Mutating a minibinder against an Actinomycetes toxin

The target was a toxin from Actinomycetes.

Target sequence: MYYSPCSTKLTARSTVTVRIHPRVAAKHPEISDDDVRSVFMSALRSRARDTDPVQWVGVGIDGNGRILEFIAVETSDGDWLVFHAMPATKKVLQEIGLRR

Starting binder sequence: ESKKSLENYLRRRLKIAMKYGEKKPGKDAEENMRMYLEGLFEDFGFEVDEKKLRKFLEKIFKEGFEKFSDVIKEILKRFKELIKLVIKELQ

A model of the two together, with the target as the first chain:
């Protein structure tokens, strides 16, 4: 079974806020906020971690065909904060079941 | 019915990716698109013929589209072919 929190929330409402933590661009200046929004909104697969608050780790494809990983938390009614995004690592791909 | 649900799910995801795909395809875009599509098919419980998916994408990427969105648009144009060709249950 797979998890897809962004498709459920984003397809239902256009007013869902996706905030992107400034550290993402600071650490990965080649990744724009629109790249992160694209990946989050069209996420291929995501998985809830056993954390508090629950962290959703996922991957998707961005505006020039990169596979990016992200980690996000739900902060209030339907709002999201993406606090990590970068080119997908083997570790995250394995965590969500895309690579052995 | 699950085939219809798969088609709707894939089309929606590809249309979102197309909306943001204004950049030139990156050097790894072909392999990344393969991984993305394979993952979407697998999420719906379908087995993918990886060799046929690679050949399908190779034809499209060889066209040399200047925008990633145009690659996705071509995939969407050939969407019925994609589903029929690469999902083992439908071959």
């Amino acid at each position: 079974m797979y998890y897809s929190p962004c498709s459920t929330k984003l397809t239902a409402r256009s007013t869902v806020t996706v905030r992107i933590h400034p550290r993402v661009a600071a650490k990965h200046p080649e990744i724009s906020d629109d790249d992160v929004r694209s990946v989050f909104m069209s996420a291929l697969r995501s998985r809830a971690r056993d954390t508090d608050p629950v962290q959703w780790v996922g991957v998707g494809i961005d505006g020039n065909g990169r596979i990016l990983e992200f980690i996000a938390v739900e902060t209030s009614d339907g709002d999201w904060l993406v606090f990590h995004a970068m080119p997908a690592t083997k570790k995250v791909l394995q965590e969500i079941g895309l690579r052995r | 019915e699950s085939k219809k649900s798969l088609e709707n799910y894939l089309r929606r995801r590809l249309k979102i990716a197309m909306k943001y795909g204004e950049k030139k395809p990156g050097k790894d875009a072909e392999e990344n698109m393969r991984m993305y599509l394979e993952g979407l098919f697998e999420d719906f419980g379908f087995e993918v013929d990886e060799k046929k998916l690679r050949k399908f994408l190779e034809k499209i990427f060889k066209e040399g589209f200047e925008k990633f969105s145009d690659v996705i648009k071509e995939i969407l144009k050939r969407f019925k072919e994609l589903i029929k060709l690469v999902i083992k249950e439908l071959q």

All structures and binding outcomes described here were computed, and none was measured experimentally.

Against the target, the E22K variant was predicted to perform better than the starting design. Binder position 22 sat in a loop, where glutamate and lysine alike only grazed the target's G63, so the contacts did not explain the gain. Reversing the charge may have suited the acidic D34 and D35 on this side of the target. E22K was kept, and this variant became the reference, the best design so far and the parent of the next.

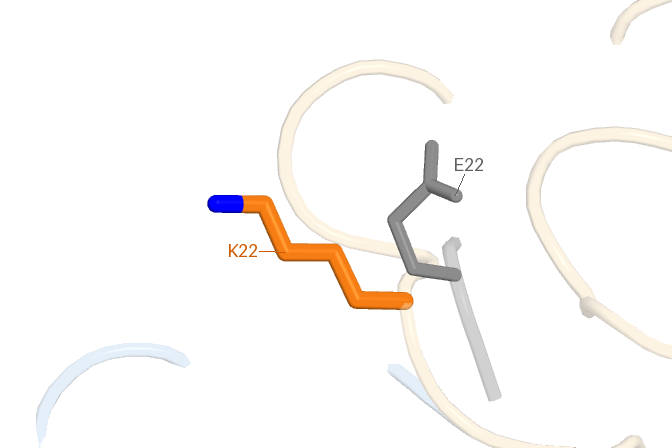
E22K is shown with the old side chain gray and the new one orange; target residues, blue in these close-ups, are too distant to be drawn here. These views use one predicted model apiece and draw its polar contacts as dashes; the text goes by what most predictions agree on, which may be fewer bonds.

The predicted outcome of K24Y for engagement of the target was a large loss. In the same binder loop, K24 had made only glancing contact with the target's N64, yet with tyrosine the binder could not be placed reliably. Perhaps the loop could not accommodate a rigid ring there.

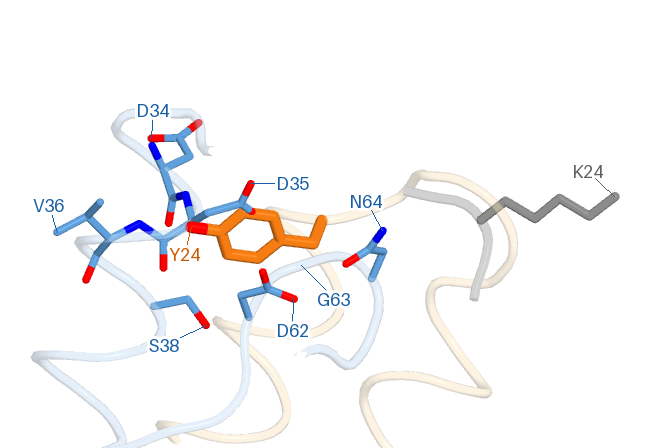
K24Y is laid onto the reference pose, with target residues including D35, D62, G63 and N64.

The R13F variant was expected to bind less tightly than the reference. From the binder's first helix, R13 had rested against target S42 and hydrogen-bonded to target S7 and the backbone of A43. Phenylalanine kept the S42 contact but could form neither bond. That loss probably outweighed a new contact between binder F44 and target Y3.

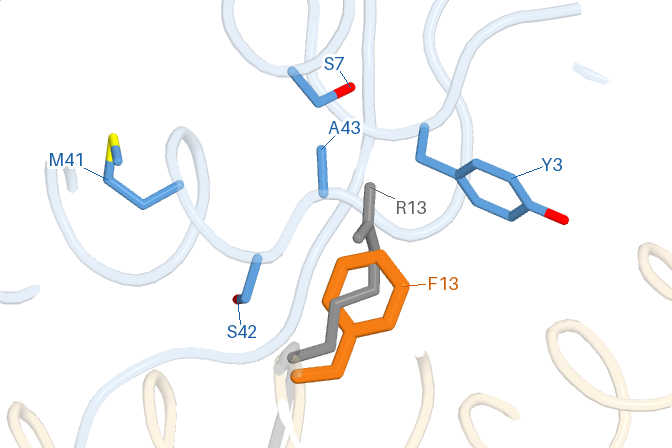
R13F is shown with target Y3, S7, M41, S42 and A43.

The computed effect of L40V was weaker binding. Binder L40, in the second helix, lay against the target's L44, and valine still touched it. The shorter, branched side chain may have filled the space less well.

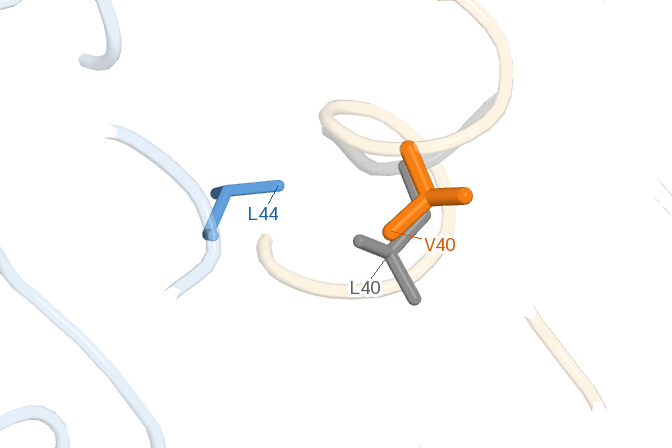
L40V is shown beside target L44.

R12N was evaluated for its effect on binding, and the prediction was neutral. In the first helix, binder R12 had only brushed the target's S7, L10 and T11, and asparagine made no lasting contact. Those marginal contacts apparently contributed little, and the reference kept its arginine.

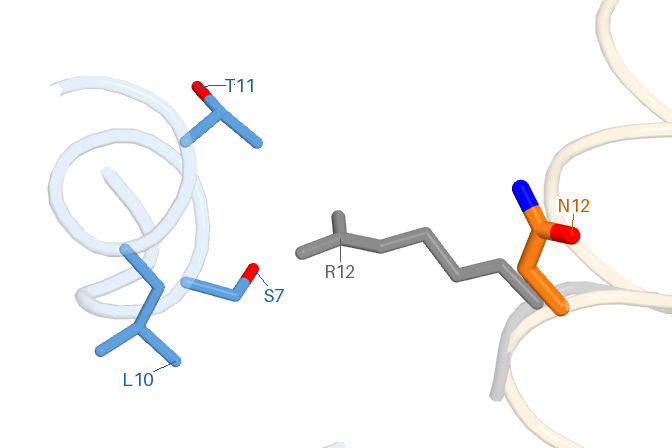
R12N is shown with target S7, L10 and T11.

Against the target, the R13K variant was predicted to perform on par with the reference. Lysine lost the hydrogen bond to target S7 but preserved the contact with S42 and the bond to the A43 backbone, while binder K23 gained a contact with target G63. Set beside R13F, this suggested that a long, positively charged donor able to reach the backbone mattered more than the bond to S7. The mutation was not carried forward.

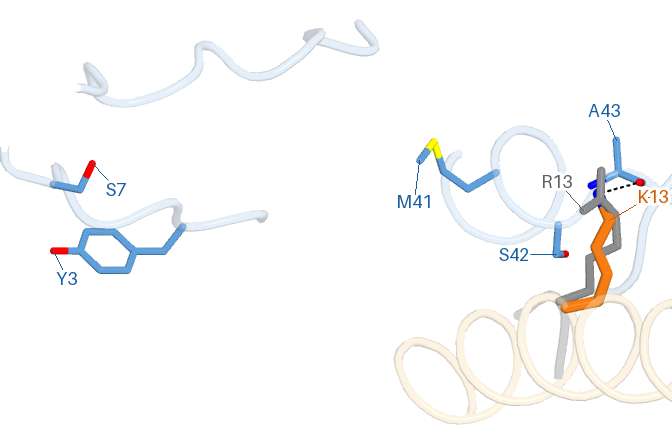
R13K is shown with target Y3, S7, M41, S42 and A43.

The modelled outcome of D43N was an improvement in binding. Binder D43, in the second helix, had leaned on the target's R45 and formed a salt bridge with it. Asparagine replaced that with a hydrogen bond to R45, added another to the backbone of target L44, and touched target Y2. Unlike a carboxylate, an amide can both donate and accept hydrogen bonds, which plausibly suited this strand of the target. Farther away, binder K23 gained a bond to the backbone of target E30. D43N joined E22K in the reference.

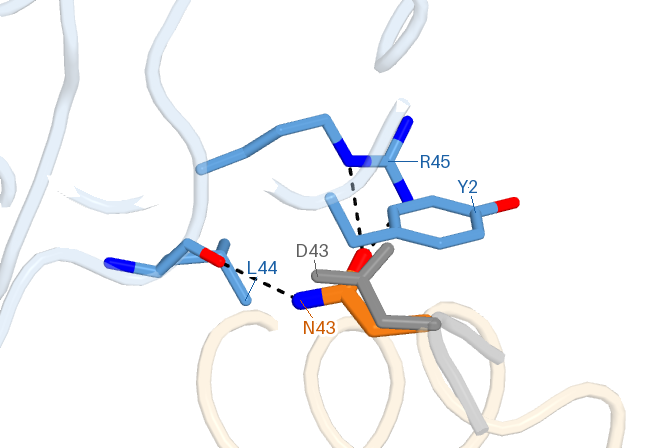
D43N is shown with target Y2, L44 and R45.

On this new background, R13K was expected to bind about as well as the reference. Here arginine and lysine made the same contacts, lying against target S42 and bonding to the backbone of target A43. The two again looked interchangeable, and arginine stayed.

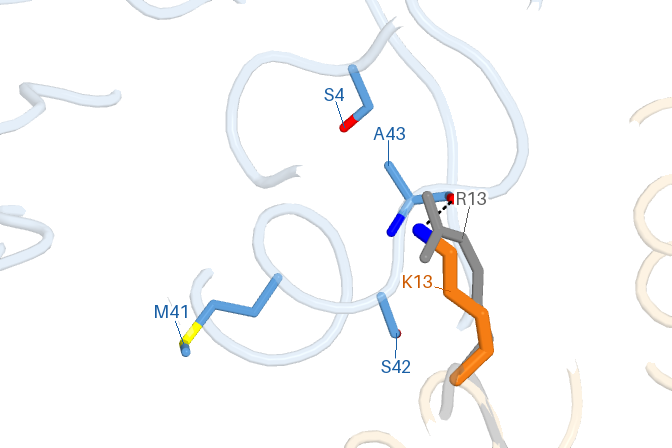
R13K is shown with target S4, M41, S42 and A43.

With S5E, predicted binding became neither stronger nor weaker. Neither serine nor glutamate made a persistent target contact from this early position in the binder's first helix, so the added charge presumably had little to act on. The reference was unchanged.

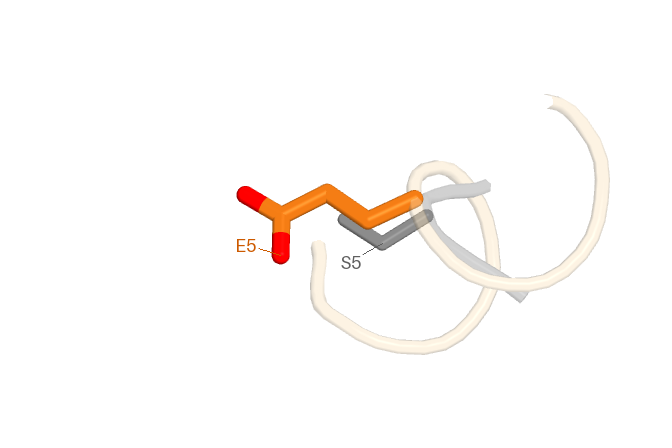
S5E is shown with no target residue near enough to draw.

For F68Y, the computed verdict on binding was strongly unfavorable. Binder F68, in the fourth helix, had nestled against the target's I61, G63, N64 and G65. Tyrosine held none of these contacts. Binder M33 also came away from target I61, and binder K23 lost its bond to target E30. Since the only addition was a hydroxyl, the site probably lacked either the room or a polar partner for it.

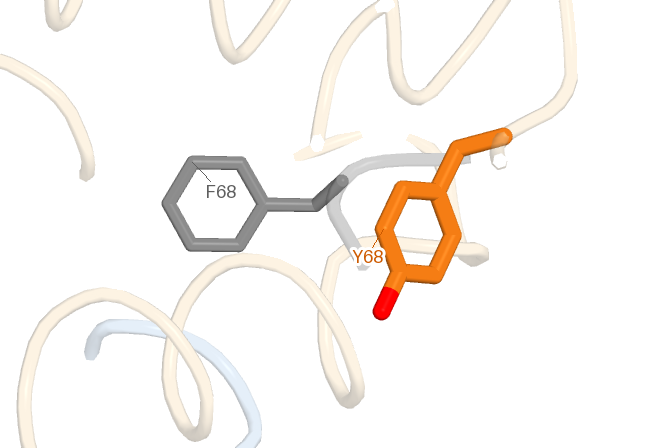
F68Y is shown with the old binder laid onto the new pose and no target residue near enough to draw.

Against the target, the G21A variant was predicted to perform far worse than the reference. This glycine in the binder's loop had scarcely touched target G63, but with alanine no dependable model of the complex emerged. Glycine allows backbone angles and close approaches that other residues resist, and either could have been needed here.

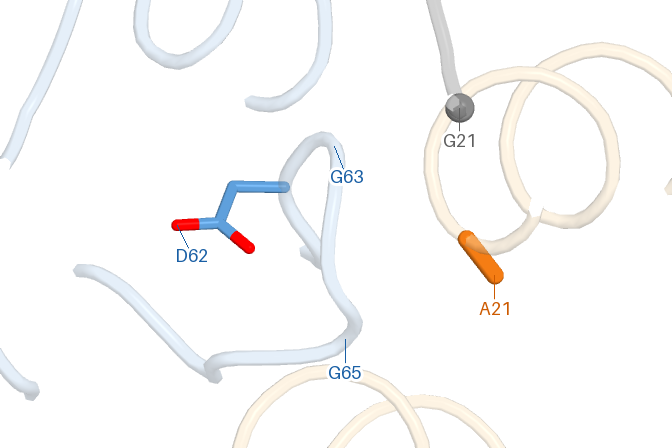
G21A is laid onto the reference pose, with target D62, G63 and G65.

The predicted outcome of L40A was a loss of binding. Where the binder's leucine had pressed against target L44, alanine hardly reached it. Elsewhere, binder Y9 gained a hydrogen bond to the backbone of target L44, binder G26 a main-chain bond to target N64, and binder M35 a contact with target L98, while binder K23 lost its bond to target E30. Together with L40V, this suggested that position 40 needed leucine's length to cover its hydrophobic partner, and leucine stayed.

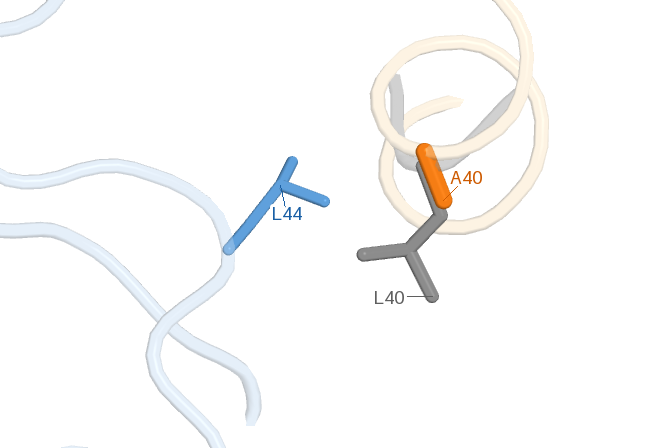
L40A is shown beside target L44.

The K23Y variant was expected to bind far less tightly than the reference. From the binder's loop, K23 had formed a salt bridge with target D35, a hydrogen bond to the target's E30 backbone and a main-chain bond with its G63, while lying along G63 and N64. The tyrosine variant had no convincing bound arrangement. The flexible, charged lysine therefore seemed to be an anchor, despite the like charge of target R66 nearby.

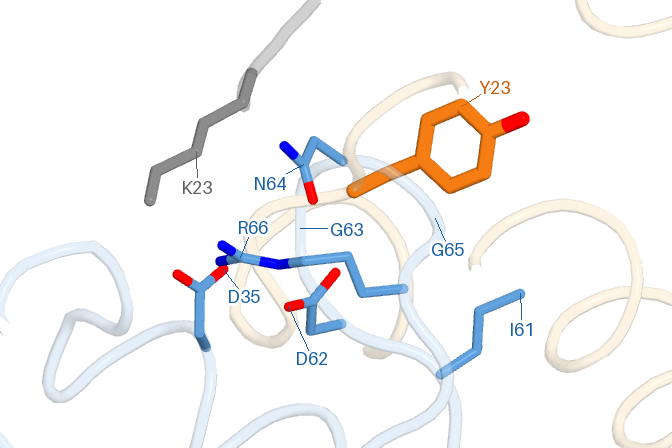
K23Y is laid onto the reference pose, with target residues including D35, G63, N64 and R66.

M33V left modelled binding about where it was. Binder M33, in the second helix, had rested on target I61, which the shorter valine only skimmed. That contact seemed dispensable, perhaps because binder Y36 and F68 also covered I61. The reference retained methionine.

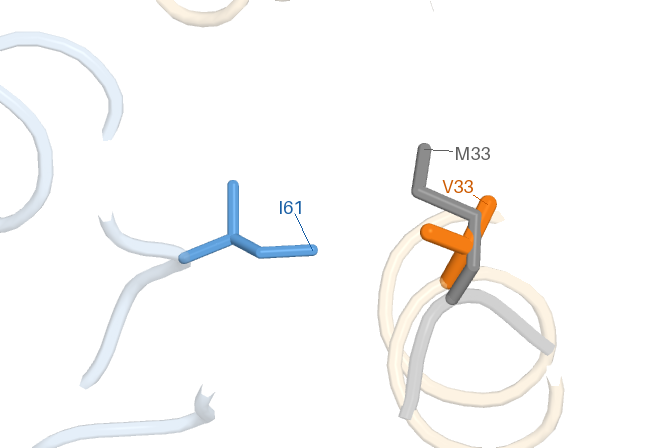
M33V is shown beside target I61.

N43E was evaluated for its effect on binding, and the prediction was unfavorable. Glutamate lay against target R45 and restored the salt bridge that aspartate had once made, but it gave up asparagine's bond to the backbone of target L44 and its contact with target Y2. Binder Y36 picked up a contact with target G60, and binder K23 lost its bond to target E30. Both acids had now fared worse than asparagine, which suggested that pairing charges with R45 was worth less here than bonding to the strand's backbone.

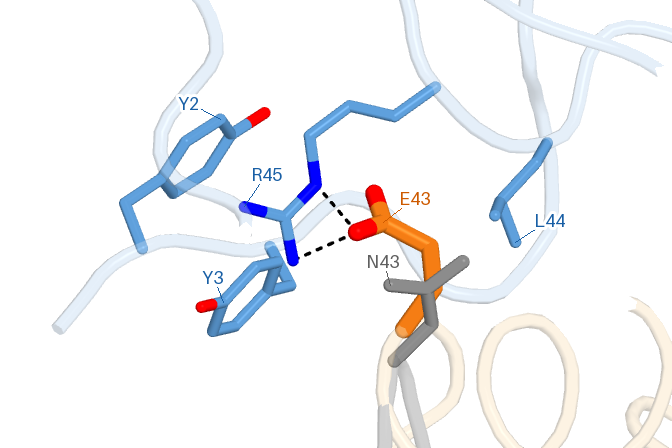
N43E is shown with target Y2, Y3, L44 and R45.

Against the target, the N43Q variant was predicted to perform worse than the reference. Glutamine still touched target Y2 but lost the hydrogen bonds to both target R45 and the L44 backbone. An amide alone was apparently not enough, and the extra methylene probably carried it out of register with its partners. Asparagine stayed.

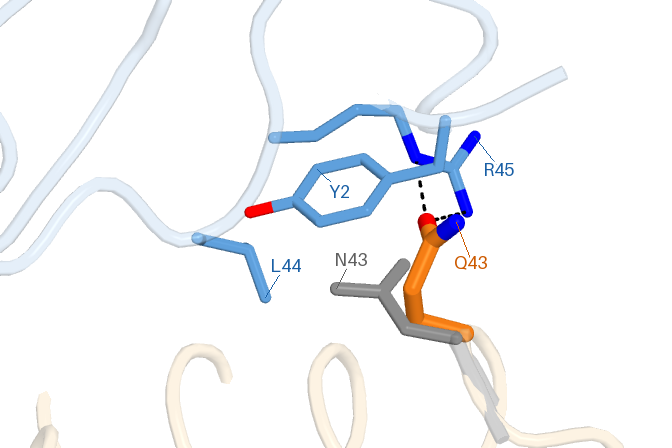
N43Q is shown with target Y2, L44 and R45.

The computed outcome of M35F was an improvement in binding. In the reference, M35 of the binder's second helix had only brushed target L44. Phenylalanine settled against the target's L44, I67, L93, L98 and R100, and binder N32 gained a hydrogen bond to that same arginine. The broad, rigid ring probably filled a largely hydrophobic patch that the flexible methionine had occupied only loosely. M35F was kept.

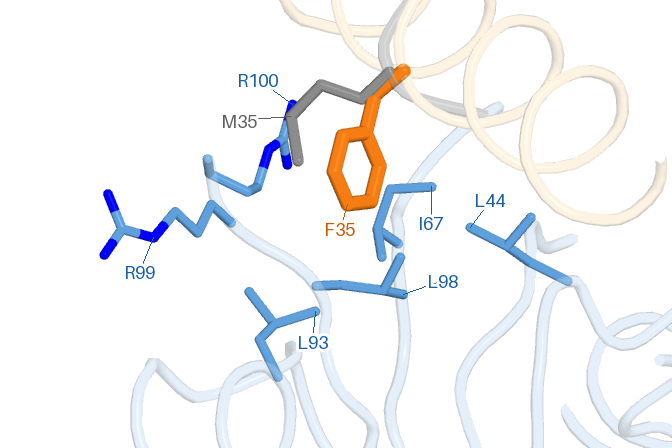
M35F is shown with target L44, I67, L93, L98, R99 and R100.

The best design overall was E22K+D43N+M35F. It was predicted to bind far better than the starting design, and its interface was modelled with confidence.

Final binder sequence: ESKKSLENYLRRRLKIAMKYGKKKPGKDAEENMRFYLEGLFENFGFEVDEKKLRKFLEKIFKEGFEKFSDVIKEILKRFKELIKLVIKELQ

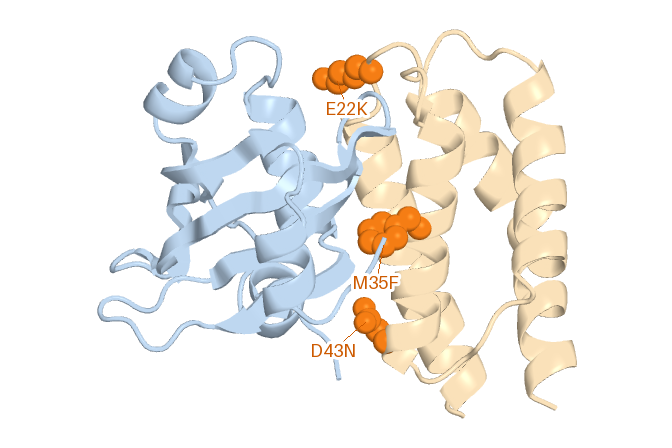
The whole final complex is shown with the target pale blue, the binder pale orange and the side chains of E22K+D43N+M35F as orange spheres.

Taken together, the predictions favored a binder that covered the target's hydrophobic surface around L44, I61 and I67 with large nonpolar side chains. That meant phenylalanine at binder position 35, leucine rather than valine or alanine at 40, and phenylalanine rather than tyrosine at 68, whereas 33 tolerated a smaller residue. Binder Y36 also lay on this surface, and binder I16 and Y20 rested along the target helix running from D34 to S42, although none of these was tested by mutation.

Among the polar contacts, the predictions favored side chains that could reach the target's backbone. Arginine or lysine at binder position 13 served target A43, which phenylalanine could not do. Asparagine at 43 bonded to both target L44 and R45 and was preferred to either acid or the longer glutamine, while binder E42 still supplied a salt bridge to R45.

In the binder's loop, the predictions favored glycine at 21 and lysines at 22, 23 and 24, with K22 and K23 pairing with target D34 and D35, respectively, in the final model. The changes most to be avoided were alanine at 21 and tyrosine at 23, 24 or 68, each of which brought a large loss in predicted binding, even where the original residue had hardly met the target.